A phenylalanine on a β-strand, with hydrophobic and acidic residues nearby, marked the site on the ATP-dependent Clp protease proteolytic subunit at which a nanobody was modelled. All structures and binding effects described here were predicted by computation, and none was measured experimentally.

The target sequence was: MSFVPMVIEQTNLGERSYDIYSRLLKDRIIMLNSEVTDESASTVIAQLLFLESQFPDKDINFYINSPGGSITAGMAIYDTMQYIKPDVSTICVGLAASMGSFLLSSGAKGKRFALPNSEILIHQPSVYGGFKGQATDIKIHTDWLLKTKDKLTKIYSNNTGQSIEKLESDMERDFFMSAEESKNYGLIDEILIR

The starting nanobody sequence was: QVQLVESGGGLVQAGGSLRLSCAVSGRTLGIIMAGWFRQAPGKEREFVAGITWSGSVTYVADSAKGRFTISRDNAKNSVYLQMDSLKPEDTALYYCAALEYKLGFKPDNSGDYTYWGQGTQVTVSS

Folding the sequences together gives this model.
């Protein structure tokens, strides 16, 4: 993003200027508007920890518009969401795919939302470009991928109430859902309409 | 524009049961939760139970846990509170309420609920 808009807030001590994301963070809003990477995850985690330190009893609002990305980066966000004291409410805007939908479904129960035209996608983990190395190295990475698949599927099962068997079947390939379908599936709790 | 009408209150002996109903009418677009609150004479209004508009998640106050069950019927656009093993301390005016989404809402905070019914009296005799 080459431009971050600035906003001005009138306070009893005069005008204060913020970039838009810093101003939203003041309201306990975190935005994930990109691929899940080590860099984007580090930024989200830092904001989660900061908001906990400010007010450990107030909800955090985590907006997600993401195609997913790195599984380990996504798991770091997930673990932090579960670790900190505040409830993390998740809101899908646009797309929550792969690790994006994983994080969406991992919000606090009753506080997982989507806007009406959101698209939600689940699928099994994959590796773009394959594994390289000696046969032993390839087996080590494949074993890790399969264990990771089982772990993600188990968490999805807990989040949605769907059986492991159904999730394995649905996640075999890209499984696209509308906001309404994802609510019925158990990935979100409500669709936000005004 | 949302109207809530409670019914099903009355007098019941301790250990008995009642089922409260809340009929919800009007524009329900944007409602994400319904809840039951109660207020005994001289006491502050307190949370009893809440349910997501979809019916998927319920919340029950510690004082009511194991005894009260909240449910919702989408076809009738109604919210129910099944009250079992009633005690004299359950005597109160019971309100149905609906919550429009707002940043930082809490299911058990009466101040976050947007629409309120008139209440139905529940009296539990010893």
């Amino acid at each position: 993003m080459s431009f971050v808009p600035m906003v001005i807030e009138q306070t009893n001590l005069g005008e204060r200027s913020y970039d838009i994301y810093s101003r939203l963070l003041k309201d306990r809003i975190i935005m994930l508007n990109s691929e899940v990477t080590d860099e984007s995850a580090s930024t989200v985690i830092a904001q989660l920890l900061f908001l906990e330190s400010q007010f450990p009893d107030k909800d955090i609002n985590f907006y997600i518009n993401s195609p997913g990305g790195s599984i380990t980066a996504g798991m770091a966000i997930y673990d932090t969401m579960q670790y900190i004291k505040p409830d993390v409410s998740t809101i899908c805007v646009g797309l929550a795919a792969s690790m994006g939908s994983f994080l969406l479904s991992s919000g606090a129960k009753g506080k997982r939302f989507a806007l009406p035209n959101s698209e939600i996608l689940i699928h099994q983990p994959s590796v773009y470009g394959g594994f390289k190395g000696q046969a032993t190295d390839i087996k080590i990475h494949t074993d890790w991928l399969l264990k990771t698949k089982d772990k993600l599927t188990k968490i999805y099962s807990n989040n949605t109430g769907q059986s492991i068997e159904k999730l394995e079947s649905d996640m075999e390939r890209d499984f696209f859902m509308s906001a309404e379908e994802s609510k019925n599936y158990g990935l979100i709790d409500e669709i936000l309409i005004r | 524009q949302v109207q809530l009408v409670e019914s099903g209150g009355g007098l019941v002996q301790a250990g008995g049961s009642l089922r409260l109903s809340c009929a919800v009418s009007g524009r329900t677009l944007g409602i994400i939760m319904a809840g039951w609150f109660r207020q005994a004479p001289g006491k502050e209004r307190e949370f009893v139970a809440g349910i997501t508009w979809s019916g998927s998640v319920t919340y029950v106050a510690d004082s009511a846990k194991g005894r009260f069950t909240i449910s919702r019927d989408n076809a009738k656009n109604s919210v129910y509170l099944q009250m079992d093993s009633l005690k004299p301390e359950d005597t109160a005016l019971y309100y149905c309420a609906a919550l429009e989404y707002k940043l930082g809402f809490k299911p058990d905070n009466s101040g976050d609920y947007t629409y309120w019914g008139q209440g139905t009296q529940v009296t539990v005799s010893s």

Residues were numbered sequentially along each chain, without an antibody numbering scheme. In the starting model, that phenylalanine, F113, was contacted by nanobody residues I32 in CDR1 and Y101 and F105 in CDR3. I32 also touched target E190, and Y101 touched target L192. Nanobody L29 lay against target I193, L103 rested on target I29 and N61, and the backbone of S54 hydrogen-bonded to target E190. Each variant was made from and compared with the best design so far, termed the template. All substitutions were in the nanobody.

The Y101I variant was predicted to bind far more weakly than the starting template. The CDR3 tyrosine had packed against target F113 and L192, whereas the variant could not be placed reliably on the target. Isoleucine is hydrophobic but shorter and branched, and it probably could not reproduce the broad face of the ring.

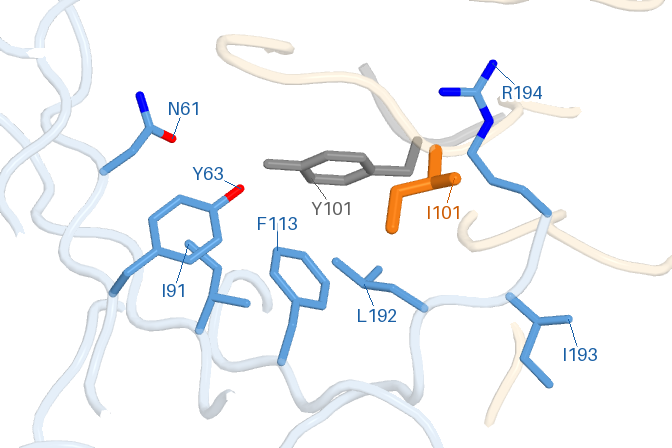
Y101I laid onto the template's pose near target F113 and L192, with the old side chain gray, the new one orange and target residues blue, as in all close-ups. These views use one predicted model apiece and draw its polar contacts as dashes; a bond that most other predictions lack is treated as absent in the text.

S54A, in CDR2, left computed binding essentially unchanged and was not retained. The backbone hydrogen bond to target E190 disappeared, and the alanine only grazed target D189 and E190. Neither that bond nor the serine hydroxyl appeared essential in this template.

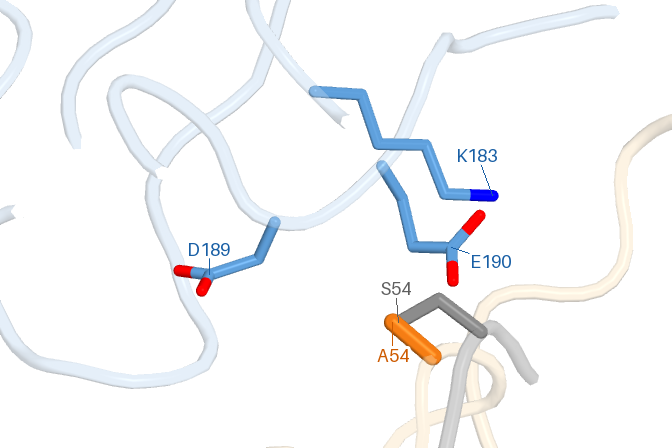
S54A beside target K183, D189 and E190.

With L29Y/F105T, computed binding went down sharply. L29 in CDR1 had contacted target I193, and F105 in CDR3 had contacted target F113, but no dependable pose remained. A bulkier residue at 29 or the loss of aromatic packing at 105 could have been responsible, and the pair did not distinguish between them.

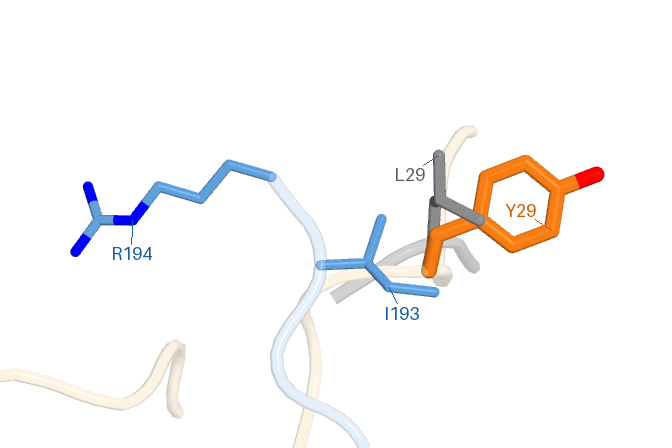
L29Y, from the L29Y/F105T variant, near target I193 and R194.

Y101R caused a large fall in predicted binding. The tyrosine's packing on target F113 and L192 gave way to an uncertain placement of the whole nanobody. Arginine has a planar end, but its charge and flexible stem were presumably ill suited to these nonpolar partners.

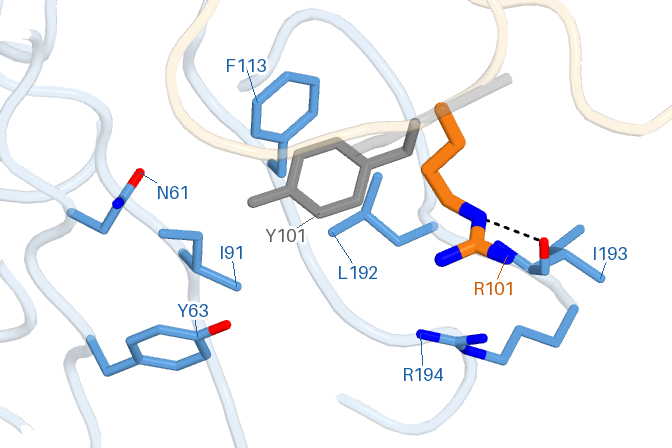
Y101R amid target Y63, I91, F113 and L192.

The S54W variant was expected to bind much more weakly. Serine had sat close enough to target E190 for a backbone hydrogen bond, while tryptophan yielded no credible complex. Since alanine had been tolerated, the likely difficulty was fitting a large indole into this part of CDR2.

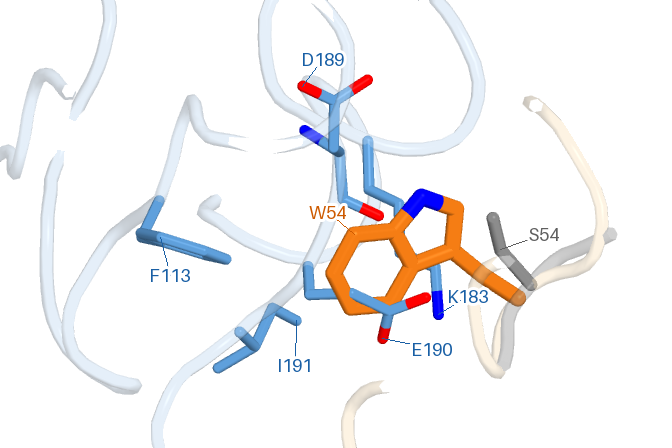
S54W superimposed on the template's pose, near target K183, D189 and E190.

Computed binding went up with N109D, which became the new template. This CDR3 position made no persistent contact with the target as either asparagine or aspartate, so the contacts did not explain the gain. An effect of the added negative charge on loop conformation or longer-range electrostatics was possible.

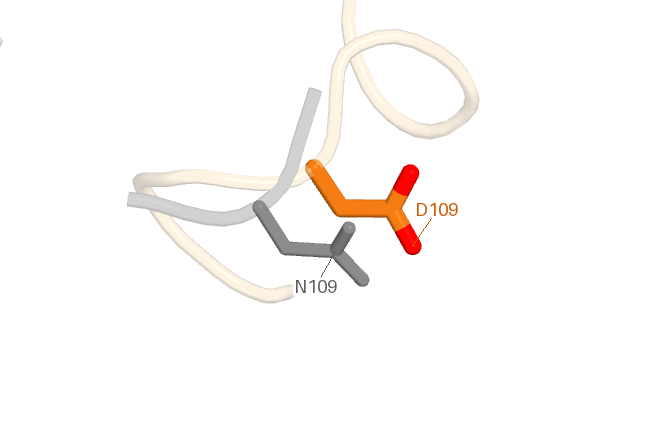
N109D, with no target residue close enough to be drawn.

W53N made no appreciable difference to predicted binding, and the template kept its tryptophan. That CDR2 residue had packed against target E190; asparagine maintained the contact and added a hydrogen bond to the same glutamate. The polar interaction may have compensated for the smaller packing surface.

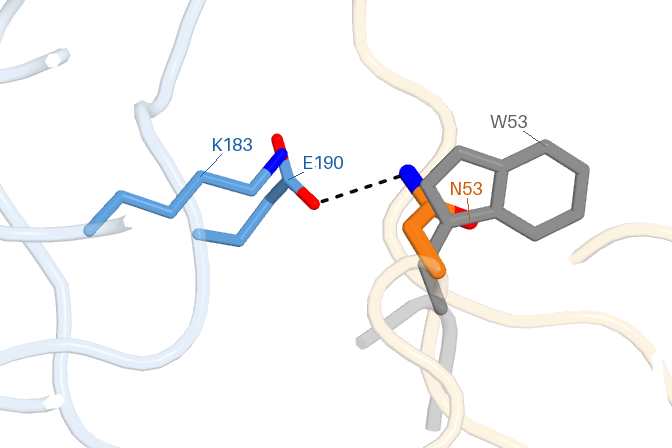
W53N next to target K183 and E190.

For I32M, modelled binding was far weaker. The CDR1 isoleucine had rested on target F113 and E190, and the methionine variant had no well-defined pose. Both side chains are nonpolar, which suggested that the compact, branched shape of isoleucine mattered here.

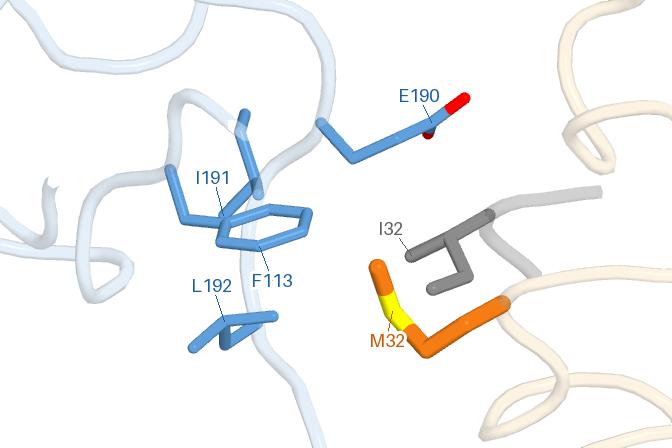
I32M near target F113, E190 and L192.

The double substitution V57N/Y101V lowered computed binding greatly. V57 in CDR2 had packed on target K109, and Y101 on target F113 and L192, but the variant's contacts could not be assigned with confidence. Losing the tyrosine was a plausible cause given the earlier substitutions there, although a contribution from the polar asparagine could not be excluded.

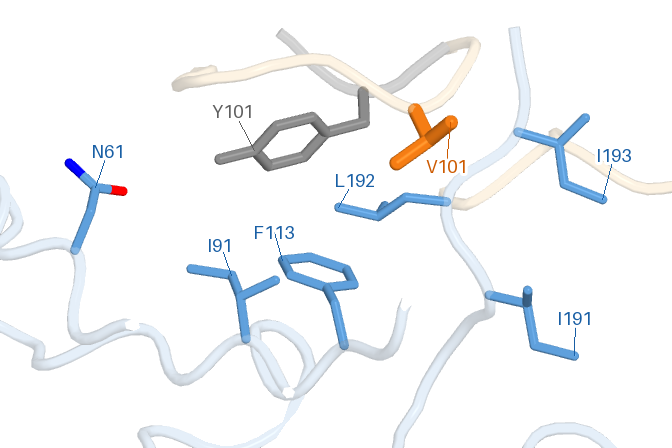
Y101V, from V57N/Y101V, laid onto the template's pose near target I91, F113 and L192.

The L29S variant was predicted to bind more tightly and was carried forward alongside N109D. Leucine had packed on target I193, which serine scarcely reached. New contacts appeared instead in CDR2: S56 hydrogen-bonded to target D189, V57 packed on target G110, and Y59 hydrogen-bonded to the backbone of target K109. A smaller side chain in CDR1 may have allowed the nanobody to settle closer to these target loops, more than repaying the lost hydrophobic contact.

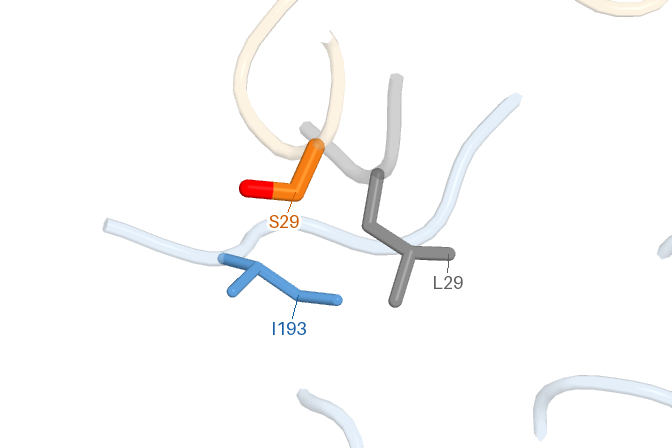
L29S beside target I193.

T52K sent computed binding down steeply. The CDR2 threonine had made only light contact with target G110 and E190, yet lysine left the nanobody without a reliable pose. Although a positive charge might seem suited to the nearby glutamate, there was probably too little room for so long a side chain.

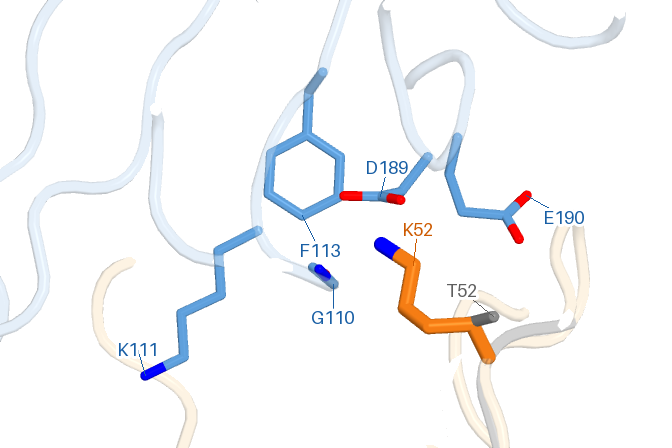
T52K overlaid on the template's pose, among target G110, K111, D189 and E190.

Predicted binding was much weaker for Y101M. No convincing arrangement replaced the packing of tyrosine on target F113 and L192. Methionine is nonpolar and can adapt its shape, so the result strengthened the inference that this patch called for a rigid ring as well as hydrophobicity.

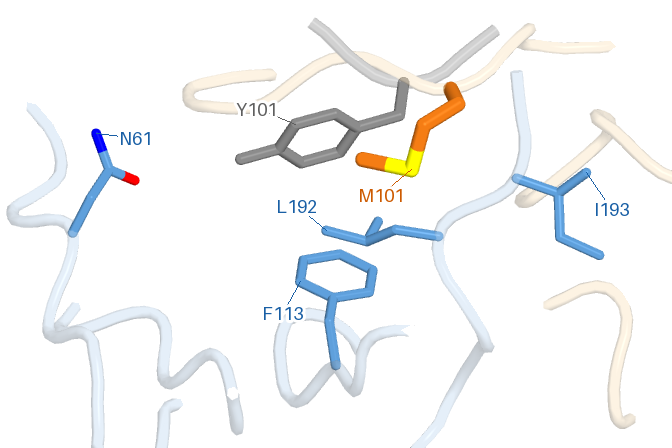
Y101M near target N61, F113 and L192.

G30S/V57Y raised computed binding, and both substitutions entered the template. In CDR1, residue 30 only brushed target I193 before and after the change. In CDR2, tyrosine packed on target K109 and G110, as valine had done. Its ring may have covered the lysine's aliphatic stem and the adjacent glycine more fully, or serine may have restrained CDR1. The contact partners were unchanged, and neither substitution could be credited individually.

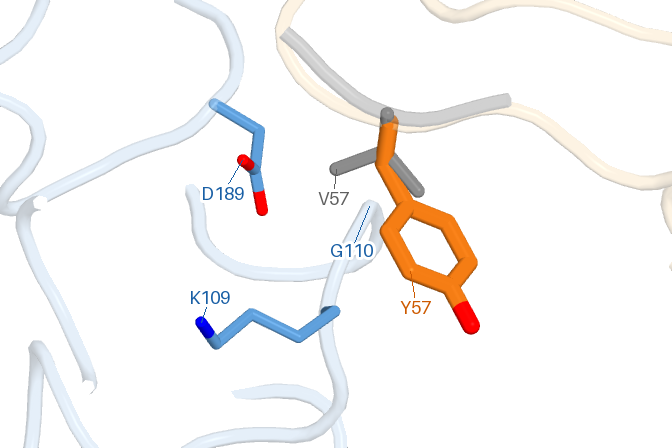
V57Y, from G30S/V57Y, with target K109, G110 and D189.

The Y101K variant was predicted to bind far more weakly. Tyrosine still packed on target F113 and L192 in the template, whereas the lysine variant could not be positioned with any certainty. Like arginine, lysine probably suffered from both the absence of an aromatic ring and the placement of a charge against nonpolar residues.

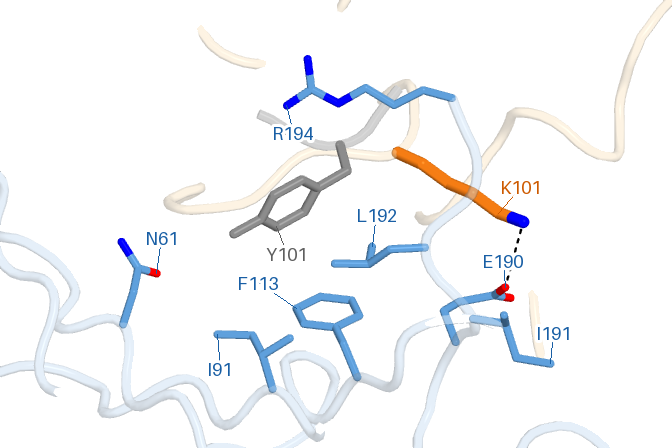
Y101K near target F113, E190 and L192.

Computed binding went down with T52S. Threonine packed on target G110 in this template, while serine only skimmed target E190, and the hydrogen bond from nanobody S56 to target D189 was also lost. The missing methyl group had apparently helped seat CDR2. Together with T52K, this suggested a space closely matched to threonine.

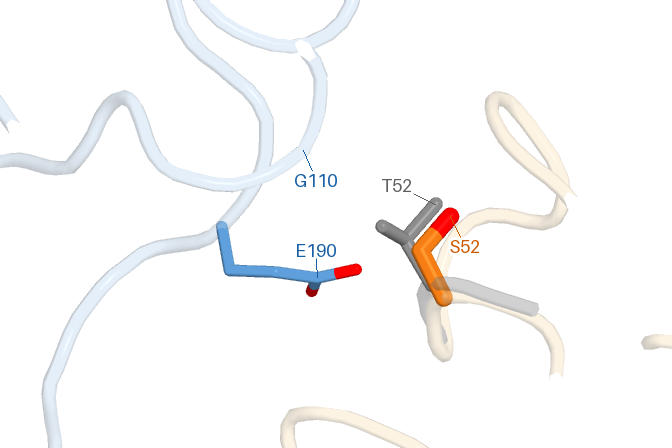
T52S with target G110 and E190.

I32V/Y59L was expected to bind more weakly than the template. Valine preserved the packing of residue 32 on target F113 and E190, but leucine at 59 lost the hydrogen bond to the target K109 backbone and made no lasting contact. Nanobody S29 gained packing on target I193, and nanobody K106 formed a salt bridge with target D59, without offsetting the decline. Removal of the tyrosine hydroxyl was a likely cause, though the smaller valine may also have contributed.

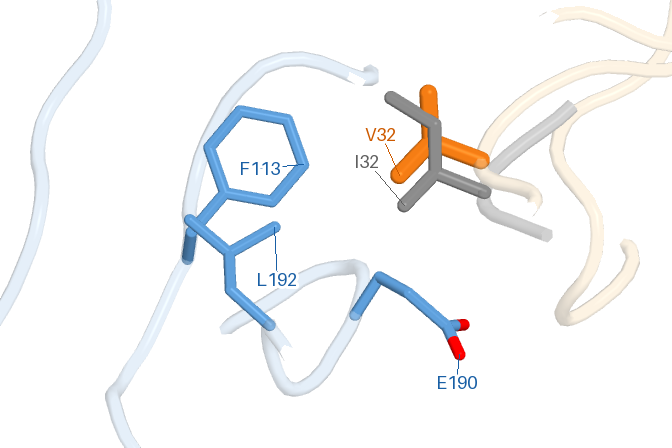
I32V, from I32V/Y59L, against target F113, E190 and L192.

S56H reduced predicted binding. Serine had hydrogen-bonded to target D189, whereas histidine found no steady partner. Elsewhere in CDR2, T52 lost its packing on target G110, and S54 lost hydrogen bonds to target E190 and the D189 backbone, while F105 in CDR3 gained contact with target K111. The larger imidazole seemed to have displaced CDR2, disturbing interactions beyond its own.

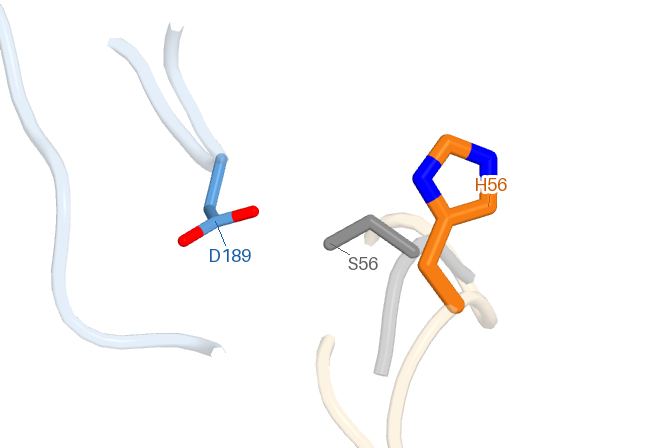
S56H near target D189.

The best design overall carried L29S/G30S/V57Y/N109D. It had a confidently modelled interface and was predicted to bind far more tightly than the starting nanobody.

Its sequence was: QVQLVESGGGLVQAGGSLRLSCAVSGRTSSIIMAGWFRQAPGKEREFVAGITWSGSYTYVADSAKGRFTISRDNAKNSVYLQMDSLKPEDTALYYCAALEYKLGFKPDDSGDYTYWGQGTQVTVSS

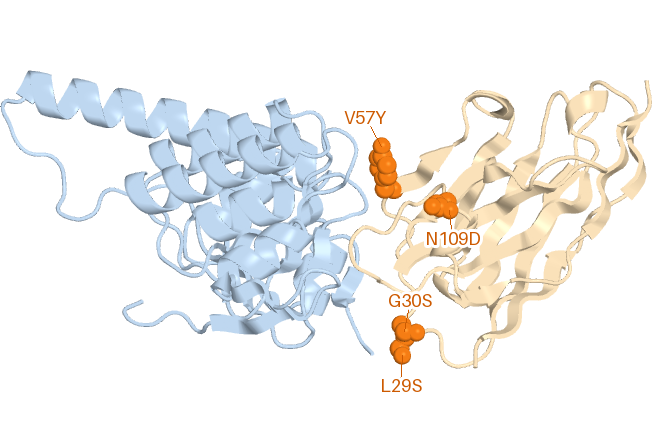
The final complex, with the target pale blue, the nanobody pale orange and the side chains that differ from the start shown as orange spheres.

Taken together, the predictions favored a hydrophobic core centred on target F113 and L192. Tyrosine at nanobody position 101 was preferred to every aliphatic or basic replacement, although other aromatics were not tried. Isoleucine at 32 and phenylalanine at 105 also packed on F113, the former favored over methionine and the latter never changed alone. Nanobody L103 on target I29 and N61, and P107 on target K111, extended the packing but were not varied.

Beside this core, the predictions favored a close-fitting CDR2 bearing hydroxyl groups. Threonine at 52 packed on target G110, and serines at 54 and 56 hydrogen-bonded to the acidic D189 and E190 segment, with the backbone of W53 also bonding to E190. Tyrosine at 57 lay on target K109 and G110, and tyrosine at 59 bonded to the K109 backbone, though each was tested only within paired substitutions. Alanine at 54 and asparagine at 53 had been tolerated in earlier templates. At the margins, serine was favored over leucine at nanobody position 29, and aspartate over asparagine at 109. The changes to avoid, according to the predictions, were removing the ring at 101, lengthening residue 32, enlarging or trimming the threonine at 52, and placing bulky side chains at 54 or 56.